# Designing an antibody Fv against an Hpt domain

The target is an Hpt domain protein from Rhodobacterales.

Target sequence: MIDWPRVAELRDEIGVTEFDEVVPLFLQEVEATIADLPLRLHSAPETEAALHSLRGSALNLGFSAFAAICDDYEKTASAGDTAGIDMTLIAGLYEQSREAFLRDLPNQIAA

Starting Fv, numbered sequentially along each chain: VH: EVQLVQSGAEVKKPGSSVKVSCKASGGTIKNLITSWVRQAPGQGLEWMGGIYAADGTTNYAQKFQGRVTITADESTSTAYMELSSLRSEDTAVYYCARSPPGFPLFFSWGQGTLVTVSS VL: NFMLTQPHSVSESPGKTVTISCTRSSGSSSSMNVYWYQQRPGSAPTTVIYRNDDWTSGVPDRFSGSIDSSSNSASLTISGLKTEDEADYYCQSKDIITDHLVFGGGTKLTVL

Every structure here, and every gain, loss or tie, is computed rather than measured.

## The light-chain loops and heavy-chain CDR3

The first mutant combines heavy-chain Lys30Val and Gly102Leu with light-chain Ser31Tyr and Ser57Thr. Lys30, Gly102 and Ser57 hydrogen-bond to target Glu13, Ser57 and Glu21, respectively, while Ser31 grazes target Ala32 and Asp36. Predicted binding after these substitutions is weaker. The pose shifts, with Leu102 meeting target His52 and Gly56, and Tyr31 target Thr33 and Arg40. That packing apparently cannot repay the lost hydrogen bonds, and the starting Fv remains the working design.

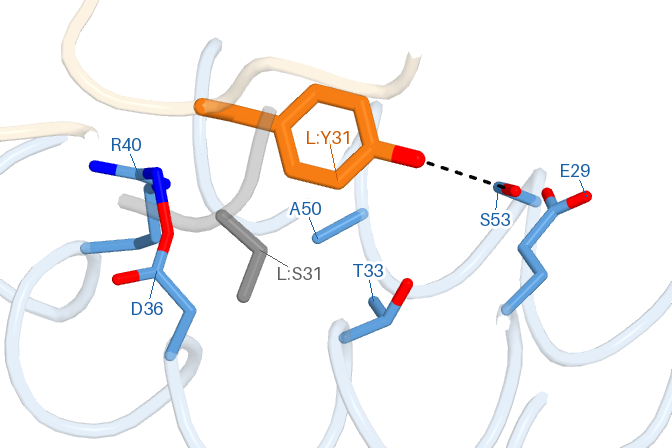
Light-chain Ser31Tyr near target Thr33, Asp36 and Arg40, with the old binder overlaid on the new pose (old side chain gray, new orange, target blue). Throughout, dashed lines are the polar contacts of just the one model drawn; the text counts only contacts that most of the models share.

Light-chain Met32Pro replaces a residue with no stable target contact. The computed verdict is beneficial, and the proline stays. In a shifted pose it rests against target Ala32 and Asp36, while light-chain Trp55 reaches target Pro24 and Leu27. Proline restricts the backbone, so it may hold CDR1 in a suitable shape.

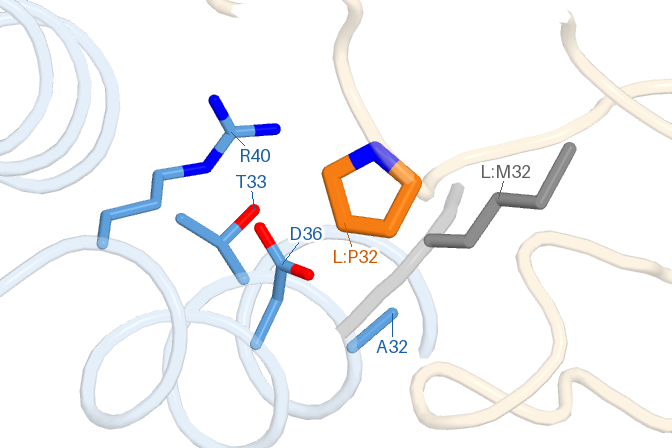
Light-chain Met32Pro near target Ala32 and Asp36, with the old binder overlaid on the new pose.

Next come heavy-chain Phe103Tyr and light-chain Tyr50Pro. Phe103 lies against target Phe26, Glu29, Ser57, Asn60 and Leu61; Tyr50 contacts target Leu25 and Gln28. Versus the working design, this mutant is predicted to bind about equally well, and it is not kept. Tyr103 adds a hydrogen bond to the target Ser57 backbone, while Pro50 only brushes target Leu25. A gain and a loss may cancel.

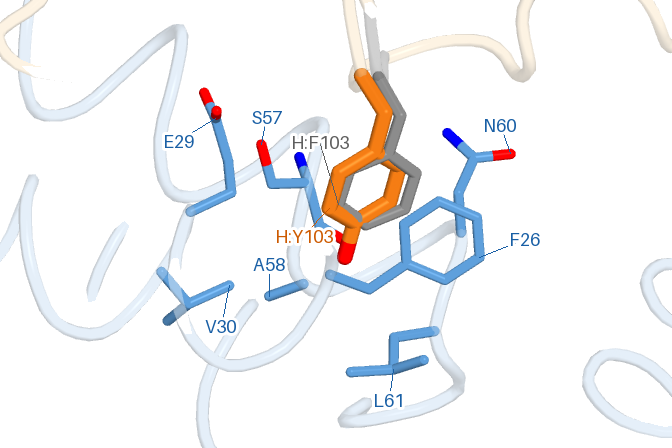
Heavy-chain Phe103Tyr among target Phe26, Glu29, Ser57 and Leu61.

Heavy-chain Leu32His and light-chain Asn52Ile change a leucine touching target Glu13 and an asparagine hydrogen-bonded to target Gln28. The modelled effect is favorable, and both are carried forward. His32 still touches Glu13, while Ile52 spans target Leu25 and Gln28. Covering this partly hydrophobic helix surface plausibly beats an exposed hydrogen bond, though either substitution could contribute.

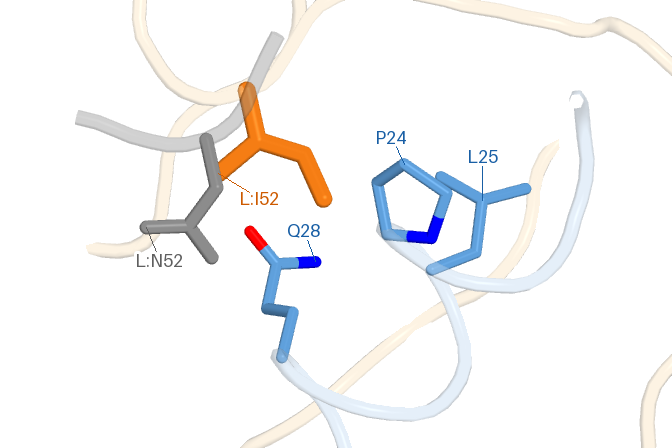
Light-chain Asn52Ile beside target Pro24, Leu25 and Gln28.

Heavy-chain Pro100Leu comes with light-chain Asn33Met. The proline touches target Phe26, and the asparagine hydrogen-bonds to target Gln28 and Glu29. In short, better binding is expected, and both join the working design. Leu100 extends its contacts to target Leu10 and Asn60, and Met33 lies along Gln28 and Glu29. Broader nonpolar packing may outweigh the hydrogen bonds given up.

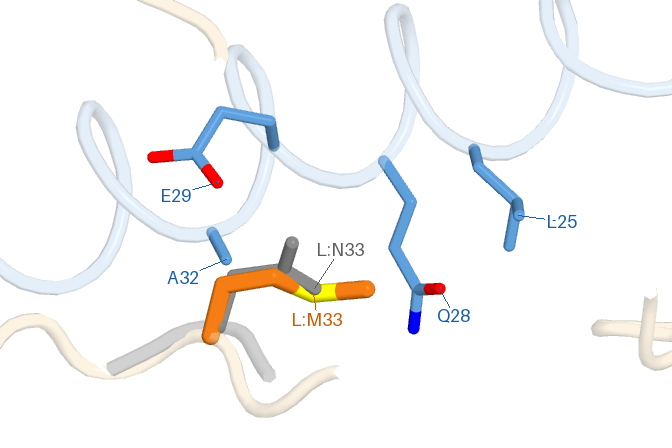
Light-chain Asn33Met beside target Gln28 and Glu29.

Heavy-chain Phe103Tyr returns, now with light-chain Thr56Tyr. Phe103 occupies the patch around target Phe26 and Ser57, while Thr56 has no lasting contact. Binding is computed to be weaker, so neither stays. Tyr103 again bonds to the Ser57 backbone and Tyr56 reaches target Pro24 and Leu102, although heavy-chain Pro104 leaves target Glu29. The contacts do not readily explain the decline.

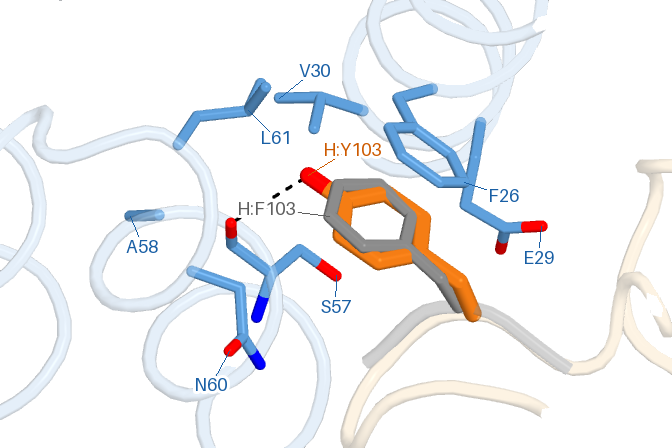
Heavy-chain Phe103Tyr with target Phe26, Val30, Ser57 and Asn60.

Heavy-chain His32Leu and light-chain Ile52Asn restore the starting residues where histidine touches target Glu13 and isoleucine covers target Leu25 and Gln28. The prediction judges this detrimental, and the working design stands. Asn52 regains its Gln28 hydrogen bond but misses Leu25, and Leu32 scarcely reaches Glu13. This supports the earlier pair without separating its members.

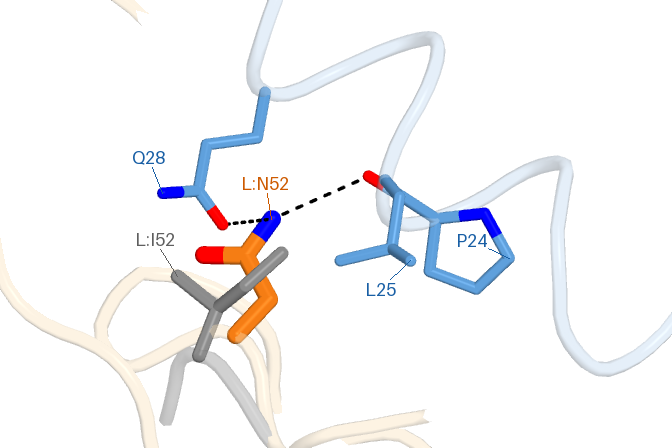
Light-chain Ile52Asn beside target Leu25 and Gln28.

## The CDR3 loops around target Glu29 and Ser53

The next mutant carries heavy-chain Pro101Asn, Gly102Lys and Pro104Lys, plus light-chain Ile97Lys. The first two positions make backbone hydrogen bonds to target Asn60 and Ser57; the others touch target Glu29 and Glu46. Against the working design, it is predicted to bind far worse and is dropped. Asn101 keeps its bond and Lys102 turns to target His52, but neither Lys104 nor Lys97 pairs with its glutamate. Removing two prolines and a glycine may also disturb the loop's shape.

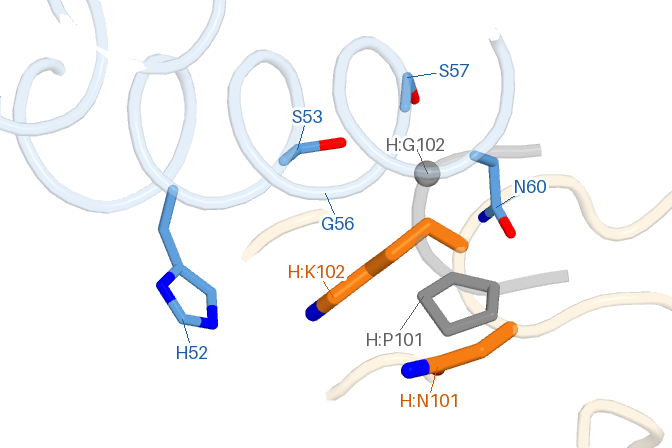
Heavy-chain Gly102Lys and Pro101Asn near target His52, Gly56, Ser57 and Asn60.

Heavy-chain His32Leu and Arg98Tyr now accompany light-chain Ser30Gly and Lys94Arg. His32 touches target Glu13, which Arg98 only grazes; Ser30 and Lys94 hydrogen-bond to target Arg40 and Ser53, respectively. The predicted effect on binding is favorable, and all four stay. Arg94 keeps the Ser53 bond and adds a salt bridge to target Glu29. Leu32 still meets Glu13, Tyr98 and Gly30 make little contact, and the light-chain Ser31 backbone bonds to target Asp36 as neighboring Pro32 loses its packing. A guanidinium group spanning two target residues is an attractive explanation, but it is not tested alone.

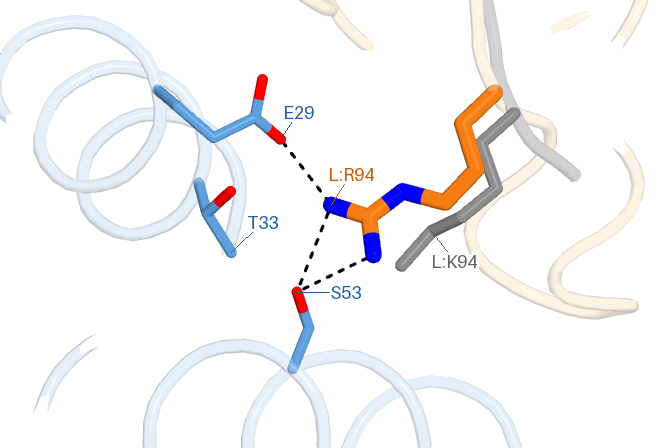
Light-chain Lys94Arg with target Glu29, Thr33 and Ser53.

Light-chain Ser31Asp and Arg94Lys change the residues making those bonds to target Asp36, Glu29 and Ser53. Put briefly, worse binding is expected, and neither is kept. Lys94 lacks the salt bridge and hardly reaches Ser53, consistent with arginine's longer reach mattering. Asp31 also disengages, perhaps repelled by Asp36.

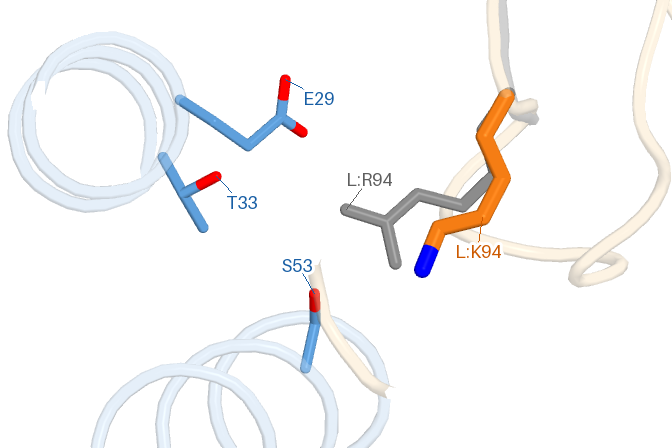
Light-chain Arg94Lys with target Glu29 and Ser53.

## Heavy-chain CDR3 and its light-chain neighbors

Heavy-chain Leu105Asp and Phe107Pro are combined with light-chain Tyr35Phe and Ile52Leu. Leu105 skims target Val22 and Leu25, Phe107 touches target Ile14, Tyr35 hydrogen-bonds to target Glu29, and Ile52 covers target Leu25 and Gln28. Modelled binding is much weaker, and the mutant is discarded. No reliable pose emerges, so new contacts cannot be read. A charge beside hydrophobic residues, a proline at the loop's base and a missing hydroxyl are all suspects.

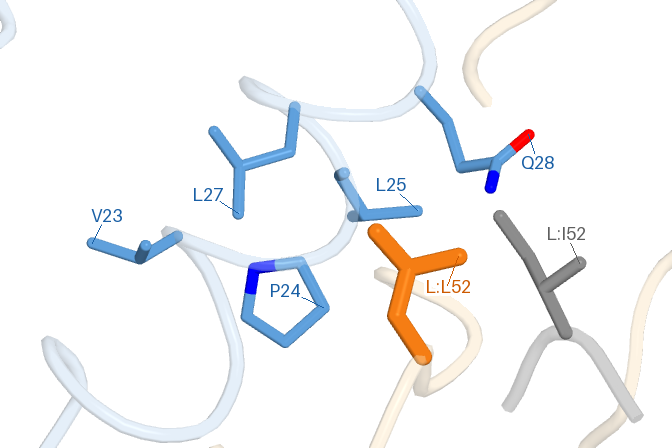
Light-chain Ile52Leu near target Leu25 and Gln28, with the mutant overlaid on the working design's pose.

Heavy-chain Gly102Ser and light-chain Ile96Met alter the glycine bonded to target Ser57 and an isoleucine against target Ala50 and Ser53. The computed verdict is detrimental, so both are set aside. Ser102 keeps the backbone bond and touches target Ser53 and Gly56, while Met96 trades Ser53 for target Ala49. These modest changes offer no clear cause.

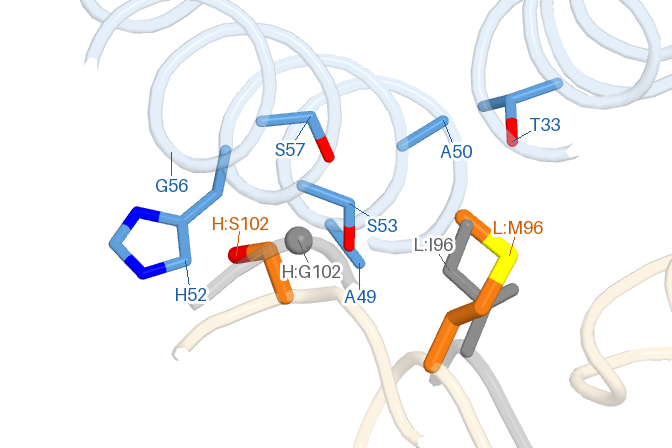
Heavy-chain Gly102Ser and light-chain Ile96Met along target Ala49, Ala50, Ser53 and Ser57.

Heavy-chain Gly102Leu and Phe103Ile change that glycine and the ring now resting on target Val22, Leu25, Phe26 and Glu29. Compared with the working design, the pair is predicted to bind far worse and is rejected. Leu102 touches target His52 but loses the Ser57 bond, Ile103 contacts only target Phe26 and Ser57, and the light-chain Arg94 salt bridge disappears. Misfit at this loop tip probably spreads to its neighbors.

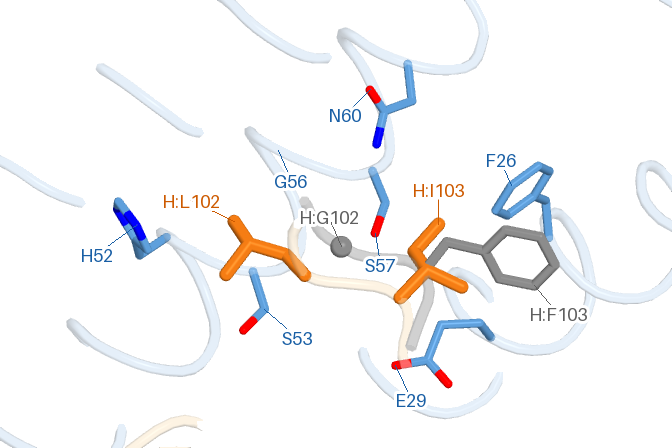
Heavy-chain Phe103Ile and Gly102Leu near target Phe26, Glu29, His52 and Ser57.

Heavy-chain Leu100Trp and Pro104Lys replace residues touching target Asn60 and Glu29, respectively. The modelled effect is unfavorable, and the working design is unchanged. Trp100 spreads over target Leu10, Glu13, Ile14, Phe26 and Asn60, but Lys104 finds no partner and light-chain Ile96 leaves target Ala50 and Ser53. Extra packing on one side may cost fit on the other, or the loop may need its proline.

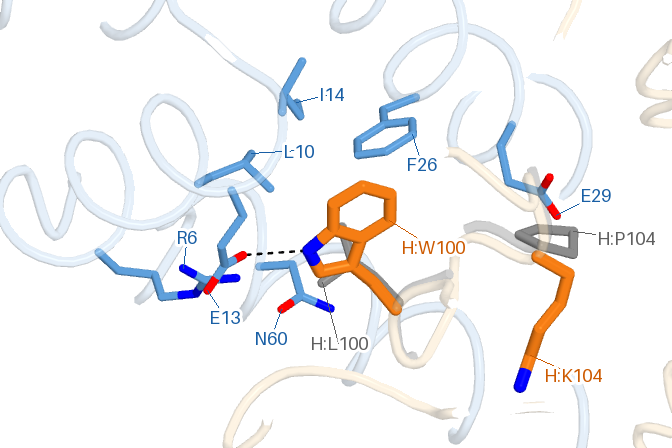
Heavy-chain Leu100Trp and Pro104Lys near target Leu10, Glu13, Phe26 and Glu29.

Another mutant joins heavy-chain Leu100Pro and Pro101Gln to light-chain Gly30Ser and Met33Asn. Both heavy-chain residues contact target Asn60, Gly30 grazes target Asp36 and Leu39, and Met33 lies along target Gln28 and Glu29. In short, far worse binding is expected, and none is kept. Pro100 meets target Leu10, Ile14 and Phe26, and the other three all make hydrogen bonds. However, the pose shifts and heavy-chain Phe103 leaves target Val22 and Leu25. Undoing the earlier Leu100 and Met33 pair probably contributes.

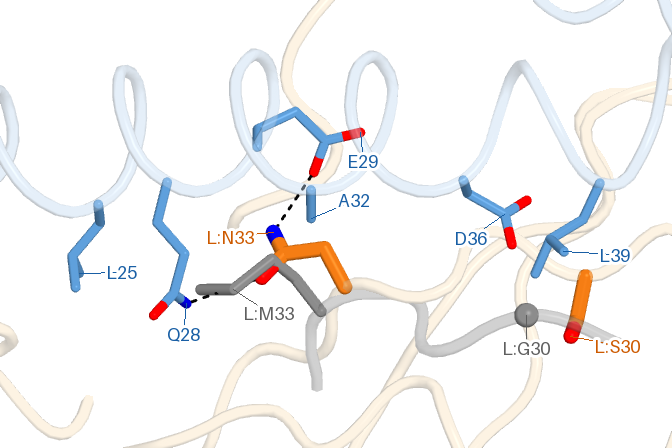
Light-chain Met33Asn and Gly30Ser near target Gln28, Glu29, Asp36 and Leu39.

## The whole interface

The best design, predicted to bind far better than the start, carries heavy-chain Arg98Tyr and Pro100Leu with light-chain Ser30Gly, Met32Pro, Asn33Met, Asn52Ile and Lys94Arg.

Final sequence: VH: EVQLVQSGAEVKKPGSSVKVSCKASGGTIKNLITSWVRQAPGQGLEWMGGIYAADGTTNYAQKFQGRVTITADESTSTAYMELSSLRSEDTAVYYCAYSLPGFPLFFSWGQGTLVTVSS VL: NFMLTQPHSVSESPGKTVTISCTRSSGSSGSPMVYWYQQRPGSAPTTVIYRIDDWTSGVPDRFSGSIDSSSNSASLTISGLKTEDEADYYCQSRDIITDHLVFGGGTKLTVL

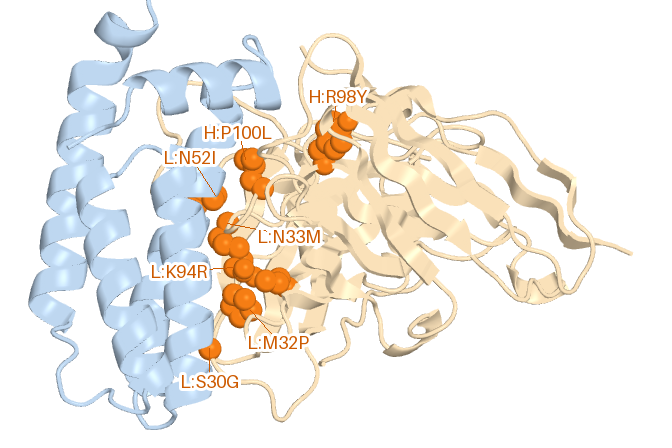
The final complex, with the target pale blue, the binder pale orange and side chains that differ from the start as orange spheres.

The predictions favor nonpolar cover for the target helix from Val22 to Glu29: phenylalanine at heavy-chain 103, with light-chain Met33, Ile52 and Trp55 alongside. They also favor well-placed polar partners for target Glu29, namely light-chain Tyr35 and Arg94, the latter reaching target Ser53 too. At the edges, heavy-chain Asn31 hydrogen-bonds to target Glu9 and Glu13, and light-chain Ile96 and Ile97 cover target Ala50, Ser53 and Glu46.

Loop shape appears to matter as well. The models prefer heavy-chain Leu100, Pro101, Gly102 and Pro104, with backbone bonds to target Asn60 and Ser57, and proline at light-chain 32, the only substitution tested alone. Although the evidence comes from combinations, they disfavor side chains at heavy-chain 102, new charges in that loop, and trading hydrophobic cover near target Gln28 for hydrogen bonds.